# A helical minibinder against the DjlA N-terminal domain

One arginine stands out on the target, a co-chaperone DjlA N-terminal domain-containing protein from Sedimentibacter. It projects from a helix into the site, where it meets both helices of a 73-residue minibinder. The structures and binding effects described here all come from prediction, not from measurement.

Target sequence: MHKEEKNNYLQAIMFIVSCDGVISGEEITALKNIAGHMGITMDKVNMLTEEVAEGKALKNILSRIKNRQTKLQLIYDLVSICHADGEYSEIERKSMERVTKLLKVEAEKLVEIEGIVNEHIEFNKKTKQVLEVSNEA

Starting binder: SSEEKHLEVDRMMRELMRGARMLRINTAAALERGEDPEEVGRRAAEIQKGLDAYDKQIEAAEKKLDEEEAAAQ

Co-folded model of the target and the binder:
């Protein structure tokens, strides 16, 4: 992944996780881990966050991502994040359709990605049930 | 400008996603507090109608923006 794509990739995630105006400690940790794997410094993370907060358009964030595999991975990450917030609602699905369109990825691929994310979640639930993992609530 | 219209659609999308999440959180909290499920459900349905109407406005704004950009090509 090119350095320029890394910044925009992270900003796309920042845009989506900040939509509700509340960023959980888990989301902040996830952003820091992703930035760390990309080799992006915390000073740079702060600068990228300010650009999004100052109104950098989603179209401009996403249009800089050219590599198809990178686009597909981003969609997967965003769909996964939406599920982690509790529910992948129709509203969130429509938001992912807009992201997919701006990335110039076909709608059918989003359906495939949504399917794989669902299968991953179901596999994890079944694994926990079989292993009797305690879900302290 | 085209960029300003994209930012407007972005703002509308953010507001819609925020509204949907707040509805989910507030509904769950109300039920946990022991509020009447029928009353909670009625309030949630009313708010959901508002969110659905706003979603349609976003779709219309996106369509108009797409047409304007296509015409400028």
């Amino acid at each position: 992944m090119h350095k320029e794509e890394k910044n925009n990739y992270l900003q796309a995630i920042m845009f989506i996780v900040s939509c509700d105006g509340v960023i959980s400690g888990e989301e902040i940790t996830a952003l820091k881990n992703i930035a760390g794997h990309m080799g992006i410094t915390m000073d740079k993370v702060n600068m990228l966050t300010e650009e999004v907060a100052e109104g950098k358009a989603l179209k401009n964030i996403l249009s800089r991502i050219k590599n198809r595999q990178t686009k597909l991975q981003l969609i997967y990450d965003l769909v996964s994040i939406c599920h982690a917030d509790g529910e992948y609602s129709e509203i969130e699905r429509k938001s992912m359709e807009r992201v997919t369109k701006l990335l110039k990825v076909e709608a059918e691929k989003l359906v495939e990605i949504e399917g794989i994310v669902n299968e991953h979640i179901e596999f994890n639930k079944k694994t926990k049930q079989v292993l009797e993992v305690s879900n302290e609530a | 400008s085209s960029e300003e219209k994209h930012l407007e659609v972005d703002r509308m999308m953010r507001e819609l996603m925020r509204g949907a999440r707040m509805l989910r959180i507030n509904t769950a909290a109300a039920l946990e507090r022991g509020e009447d499920p029928e009353e909670v459900g009625r309030r949630a349905a009313e708010i959901q109608k508002g969110l659905d109407a706003y979603d349609k406005q976003i779709e219309a704004a996106e369509k108009k923006l797409d047409e304007e950009e296509a015409a400028a090509q």

That arginine is Arg98. The binder's first helix runs past it and across target Phe15, reaching the loops around target Ala57 and Cys19. The second helix offers acidic side chains to target Lys59, Lys94, Arg98 and Lys101. Each variant is compared with the baseline, meaning the best design so far.

## Along the first helix

The prediction for D10F is that binding deteriorates sharply. Binder Asp10 lies against target Phe15 and Leu58, hydrogen-bonds to the Leu58 backbone and forms a salt bridge with Arg98. A phenyl ring can make neither polar interaction and needs more room. Either problem could explain the loss, but the variant cannot be placed reliably on the target, so its contacts are unknown.

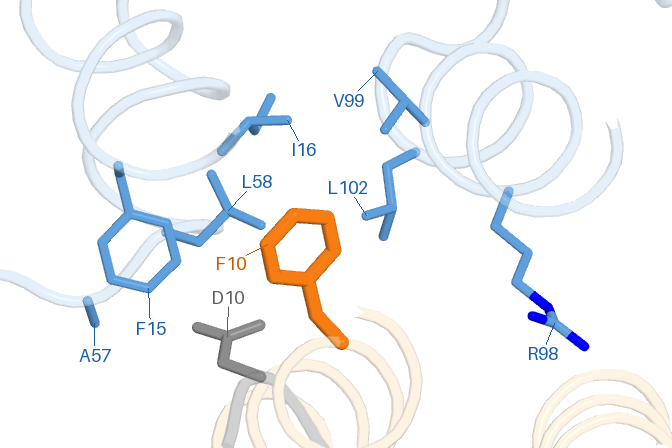
D10F beside target Phe15, Leu58 and Arg98, with the old side chain in gray, the new one in orange and target residues in blue. The close-ups each come from a single predicted structure, whose polar contacts are dashed; only those that persist from model to model count as bonds in the text.

Given I25R, the variant is expected to roughly equal the baseline in binding. Binder Ile25, far along the first helix, has no lasting contact with the target, and the arginine only grazes target Val22. Binder Arg14 gains a hydrogen bond to the backbone of target Ser18, apparently to little effect, and the baseline stays.

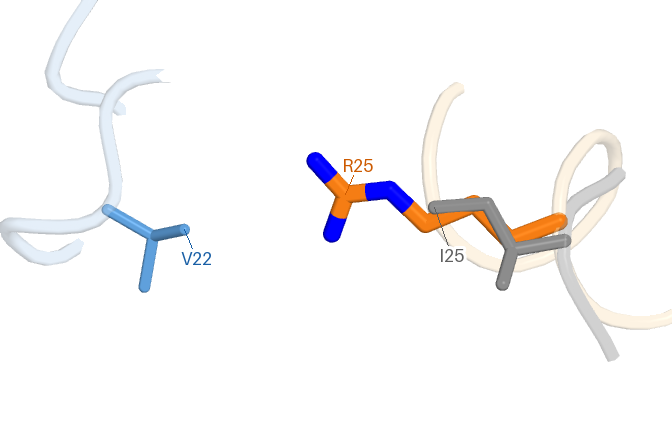
I25R shown with target Val22.

Were the binder to take on H6Q/L7E, the predicted result would be weaker binding. Near the start of the helix, binder His6 rests against target Lys59, and binder Leu7 covers target Gly55 and Ala57. Losing the ring and putting a charge in place of the leucine may spoil that packing. The variant has no dependable modelled position, however, and the two edits cannot be judged separately.

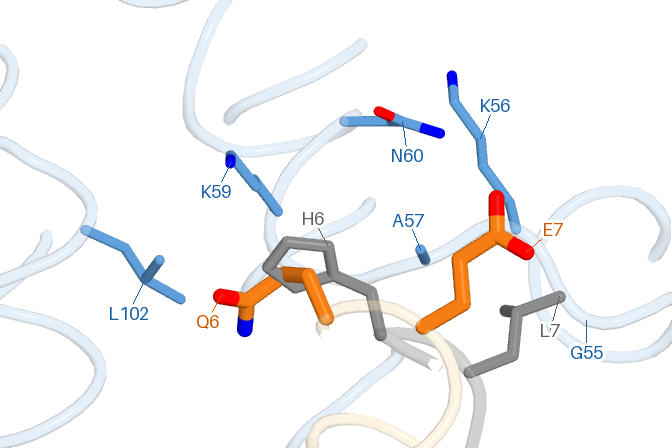
H6Q/L7E near target Gly55, Ala57 and Lys59.

Computed binding strength for the M17F variant is far lower than for the baseline. Binder Met17 sits in the middle of the interface against target Ser95. Phenylalanine is also hydrophobic, so shape is the likelier problem: a rigid ring may not fit where a flexible chain does. No trustworthy arrangement of the complex emerges to check this.

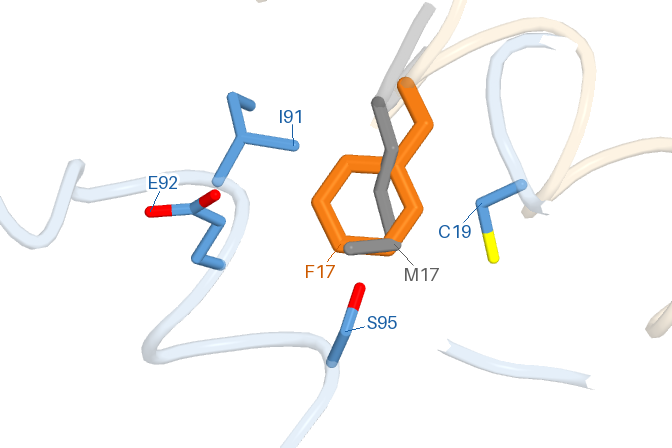
M17F among target Cys19, Ile91, Glu92 and Ser95.

## The margins of the contact face

Introduce I25R/I58V and what you get is a predicted improvement in binding. Neither binder position holds a steady target contact before or after, so the contacts do not explain it. Because I25R alone changes little, the gain seems to need Val58 in the second helix, by itself or together with Arg25. Perhaps the smaller side chain adjusts how the helices settle together. Both edits enter the baseline.

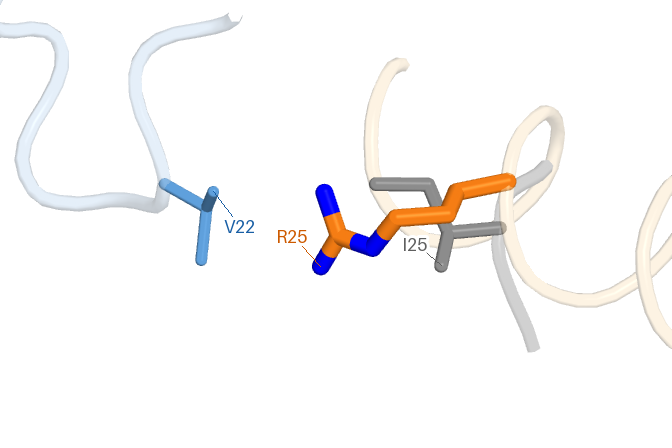
The I25R edit of I25R/I58V, shown with target Val22.

## Facing Arg98 and the target loops

With M13Q, the modelled association with the target seems to hold. Binder Met13 lies against target Phe15, Ser95 and Arg98. Glutamine keeps the Ser95 contact, gives up Phe15 and hydrogen-bonds to Arg98. This looks like an even trade of nonpolar packing for a polar bond, and the baseline keeps methionine.

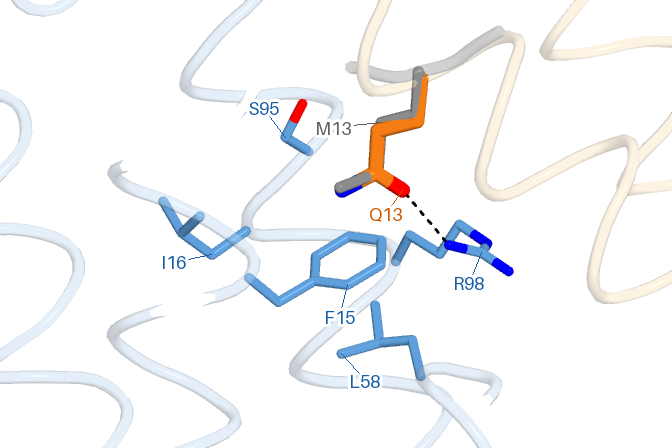
M13Q with target Phe15, Ser95 and Arg98.

For H6F, the takeaway is that predicted binding deteriorates. Phenylalanine leans on target Lys59 as binder His6 does, but binder Val9 loses its contact with target Arg98. The larger, nonpolar ring may shift this end of the helix, which would mean that being aromatic is not enough here.

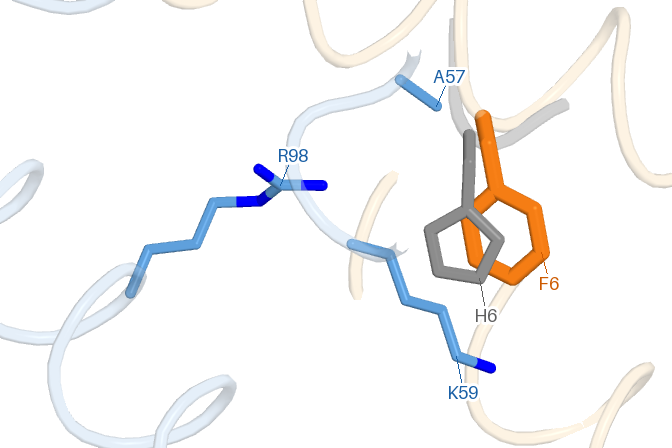
H6F beside target Ala57, Lys59 and Arg98.

The R18K/R21K variant is expected to bind about as well as the baseline. Binder Arg18 touches target Cys19 and Asp20, whereas lysine keeps only Asp20. Binder Arg21 merely brushes its neighbours in this baseline, while its replacement forms a salt bridge with target Glu27, hydrogen-bonds to the Val17 backbone and contacts Asp85. Both edits preserve positive charge over an acidic patch, which may be why the pair is tolerated. Neither is carried forward.

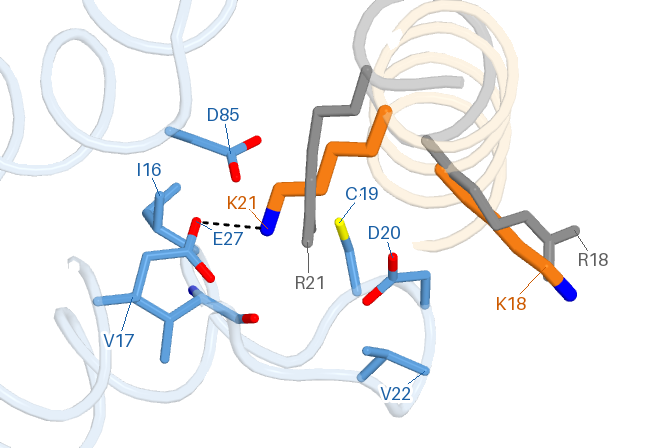
R18K/R21K facing target Val17, Cys19, Asp20, Glu27 and Asp85.

Were the binder to carry D10L, the computed result would be a large loss of binding. Leucine branches much as binder Asp10 does, but cannot hydrogen-bond to the target's Leu58 backbone through its side chain or pair with Arg98. The complex has no reliable geometry. Since leucine is smaller than phenylalanine and also fares badly, the missing carboxylate seems a better explanation than bulk alone.

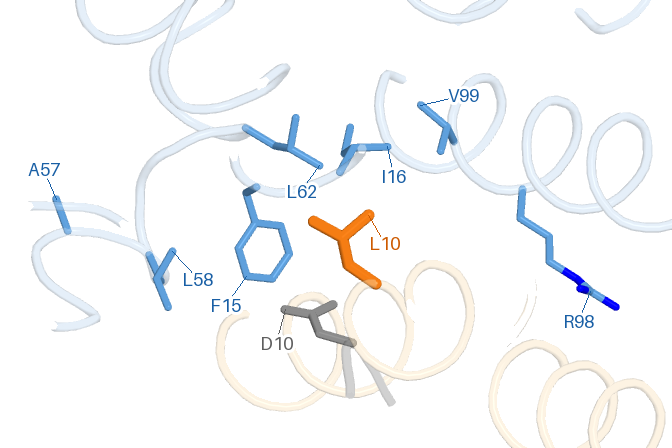
D10L among target Phe15, Ala57, Leu58 and Arg98.

Predicted affinity for the D10E/E62M variant is far below that of the baseline. Binder Glu10 contacts target Phe15, Ala57 and Leu58 and hydrogen-bonds to the backbone of Leu58 and Lys59, but lacks the aspartate's salt bridge to Arg98. On the second helix, binder Met62 still lies against Arg98 but loses the glutamate's salt bridges to it and to target Lys101. Binder Val9 also leaves Arg98. Stripping that arginine of both acidic partners is a plausible cause, though this variant cannot divide the blame.

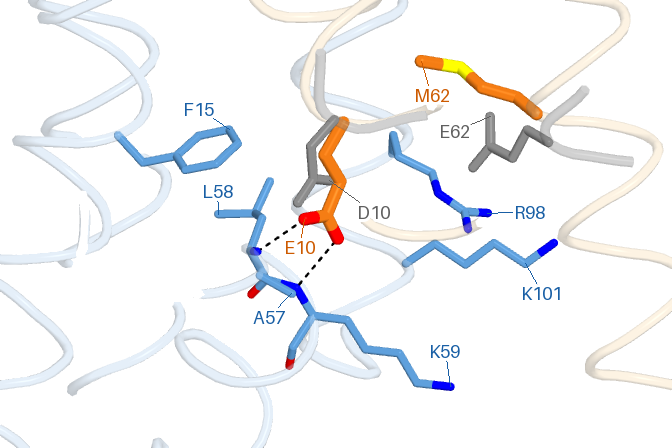
D10E/E62M with target Phe15, Leu58, Lys59, Arg98 and Lys101.

## Around Ile91 and the neighbouring acidic loop

Introduce L16G and the prediction is stronger binding. Binder Leu16, in the first helix, rests on target Ile91, which glycine hardly reaches. Meanwhile binder Asp55, in the second helix, comes into contact with Ile91. Glycine usually costs a helix some stability, but removing the leucine may let the second helix approach the target more closely. Gly16 joins the baseline.

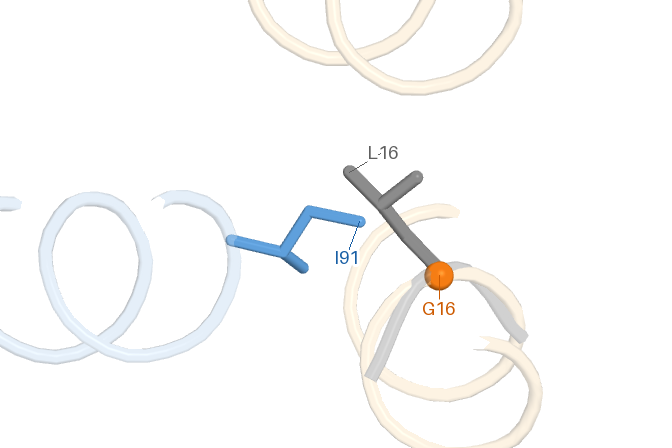
L16G next to target Ile91.

With D55Y, the computed association with the target improves. Binder Asp55 touches target Ile91 and forms a salt bridge with Lys94. Tyrosine gives up the charge pair, lies against both residues and hydrogen-bonds to target Ser95, while binder Ala20 gains contact with Ile91. A broad ring with a polar tip seems well suited to an isoleucine and a lysine stalk next to a serine. Tyr55 is carried forward.

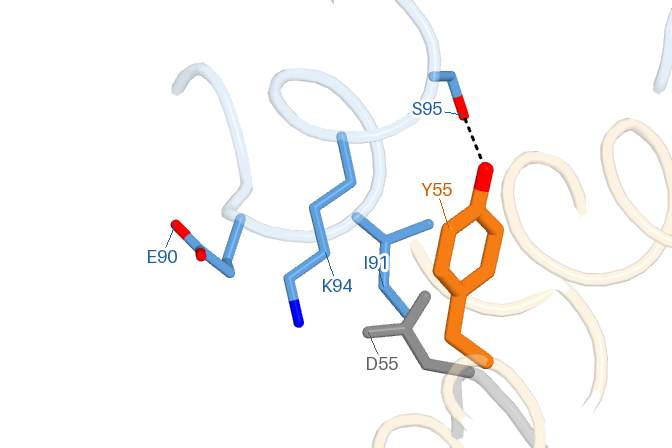
D55Y beside target Ile91, Lys94 and Ser95.

The upshot of R24P is that modelled binding weakens. In this baseline, binder Arg24 forms salt bridges with target Asp85 and Glu92, lies against Gly86 and hydrogen-bonds to the Glu87 backbone. Proline keeps none of these contacts and may also distort the first helix. Binder Tyr55 loses its bond to target Ser95 and picks up contact with Glu90, and binder Arg21 gains a bond to the backbone of target Val17, but those additions apparently do not compensate.

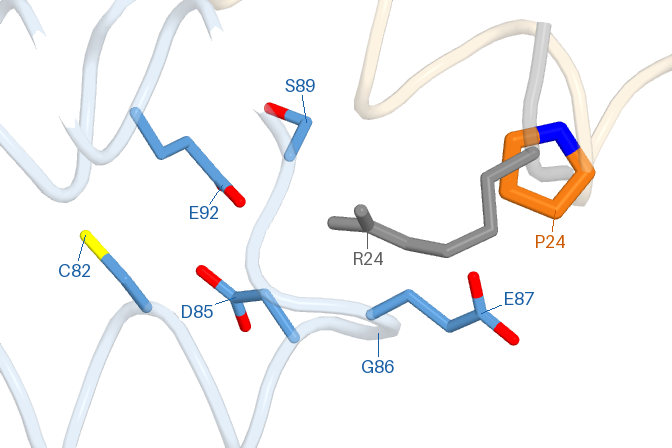
R24P facing target Asp85, Gly86, Glu87 and Glu92.

## The Leu58 backbone and the Lys94 surface

Given D10L on the present baseline, the variant is expected to fall far short in binding. Once again it cannot be positioned with confidence. The edits adopted near target Ile91 do not seem to relieve the need for binder Asp10 and its polar links to target Leu58 and Arg98.

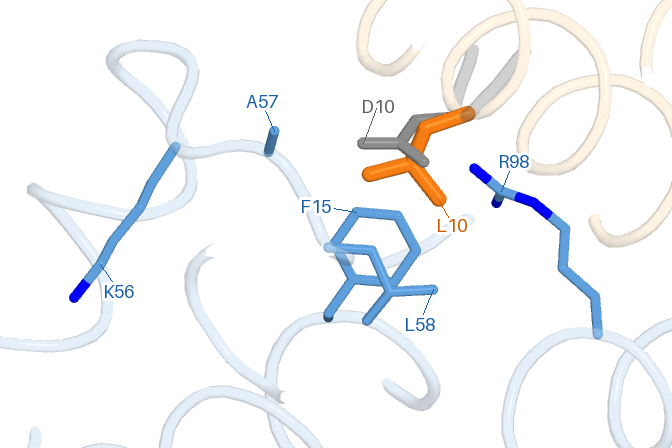
D10L laid onto the earlier design's pose, with target Phe15, Leu58 and Arg98.

Were the binder to take on Y55K, predicted binding would barely change. Like binder Tyr55, the lysine lies along target Ile91 and Lys94, but it swaps the Ser95 hydrogen bond for packing and a salt bridge with target Glu90. Binder Ala20 leaves Ile91, and binder Glu59 loses its salt bridge to Lys94. In return, binder His6 and Arg21 hydrogen-bond to target Arg98 and the Val17 backbone respectively, and binder Met17 reaches target Glu92. These changes seem to cancel, and tyrosine stays.

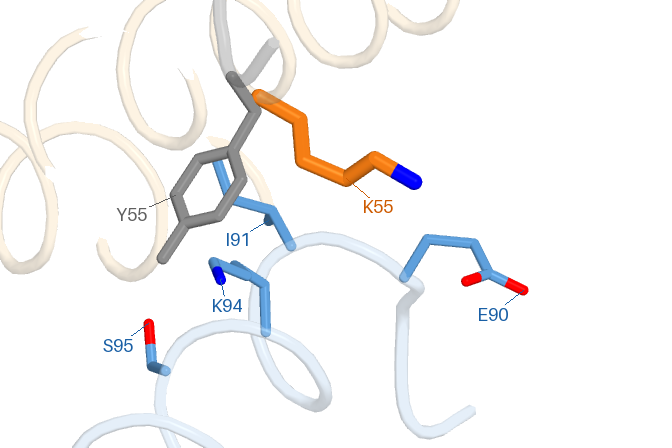
Y55K with target Glu90, Ile91, Lys94 and Ser95.

Modelled binding strength for the D10E variant is far lower than for the baseline. Binder Glu10 hydrogen-bonds to the backbone of target Leu58 and Lys59 and touches Ala57, but loses the aspartate's Phe15 contact and Arg98 salt bridge. Binder Met13 leaves Leu58, and binder Arg14 loses its bonds to target Ser18 and the Phe15 backbone, although binder Met17 gains target Ile91 and Glu92. One extra methylene apparently misplaces the charge and unsettles its neighbours, so D10E could by itself account for the D10E/E62M result.

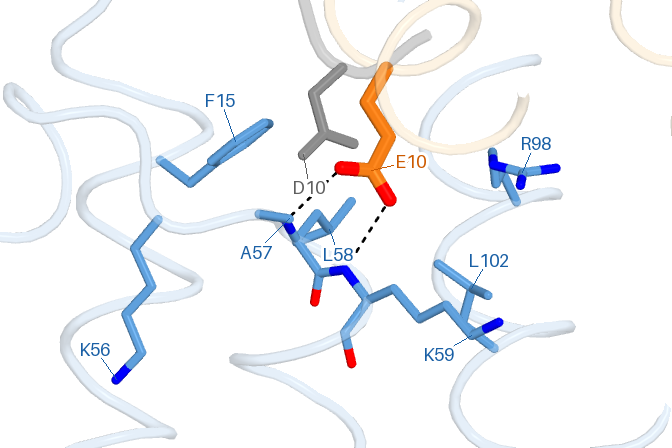
D10E among target Phe15, Ala57, Leu58, Lys59 and Arg98.

## The whole interface

The best design is the D55Y variant, which carries L16G/I25R/D55Y/I58V relative to the start. It is predicted to bind far better than the starting binder, and its interface is modelled with confidence.

Best design: SSEEKHLEVDRMMREGMRGARMLRRNTAAALERGEDPEEVGRRAAEIQKGLDAYYKQVEAAEKKLDEEEAAAQ

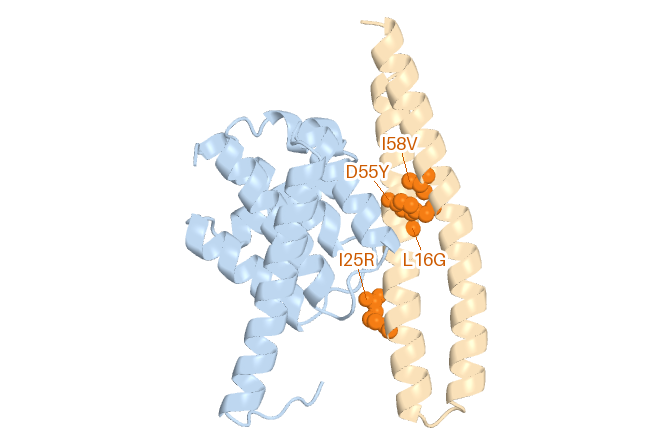
The whole final complex, with the target in pale blue, the binder in pale orange and side chains that differ from the start as orange spheres.

Above all, the predictions favor aspartate at binder position 10, where a short acid links the target's Leu58 backbone to Arg98. Around it they favor keeping binder His6, Leu7 and a flexible Met17, while position 13 accepts methionine or glutamine. Farther along, they favor positive side chains facing the target's acidic loops. Binder Arg24 pairs with target Asp85 and Glu92, and in the best design binder Arg25 pairs with target Asp20 and Asp85. Lysines can stand in together at binder positions 18 and 21.

Near target Ile91, the favored binder has glycine at 16 and a side chain at 55 that combines packing with a polar tip, either tyrosine or lysine. It also keeps Val58 and the second-helix acids Glu59, Glu62, Asp66 and Glu69, which meet the target's basic residues. The edits to avoid are phenylalanine, leucine or even glutamate at 10, phenylalanine at 6 or 17, proline at 24, and the H6Q/L7E pair.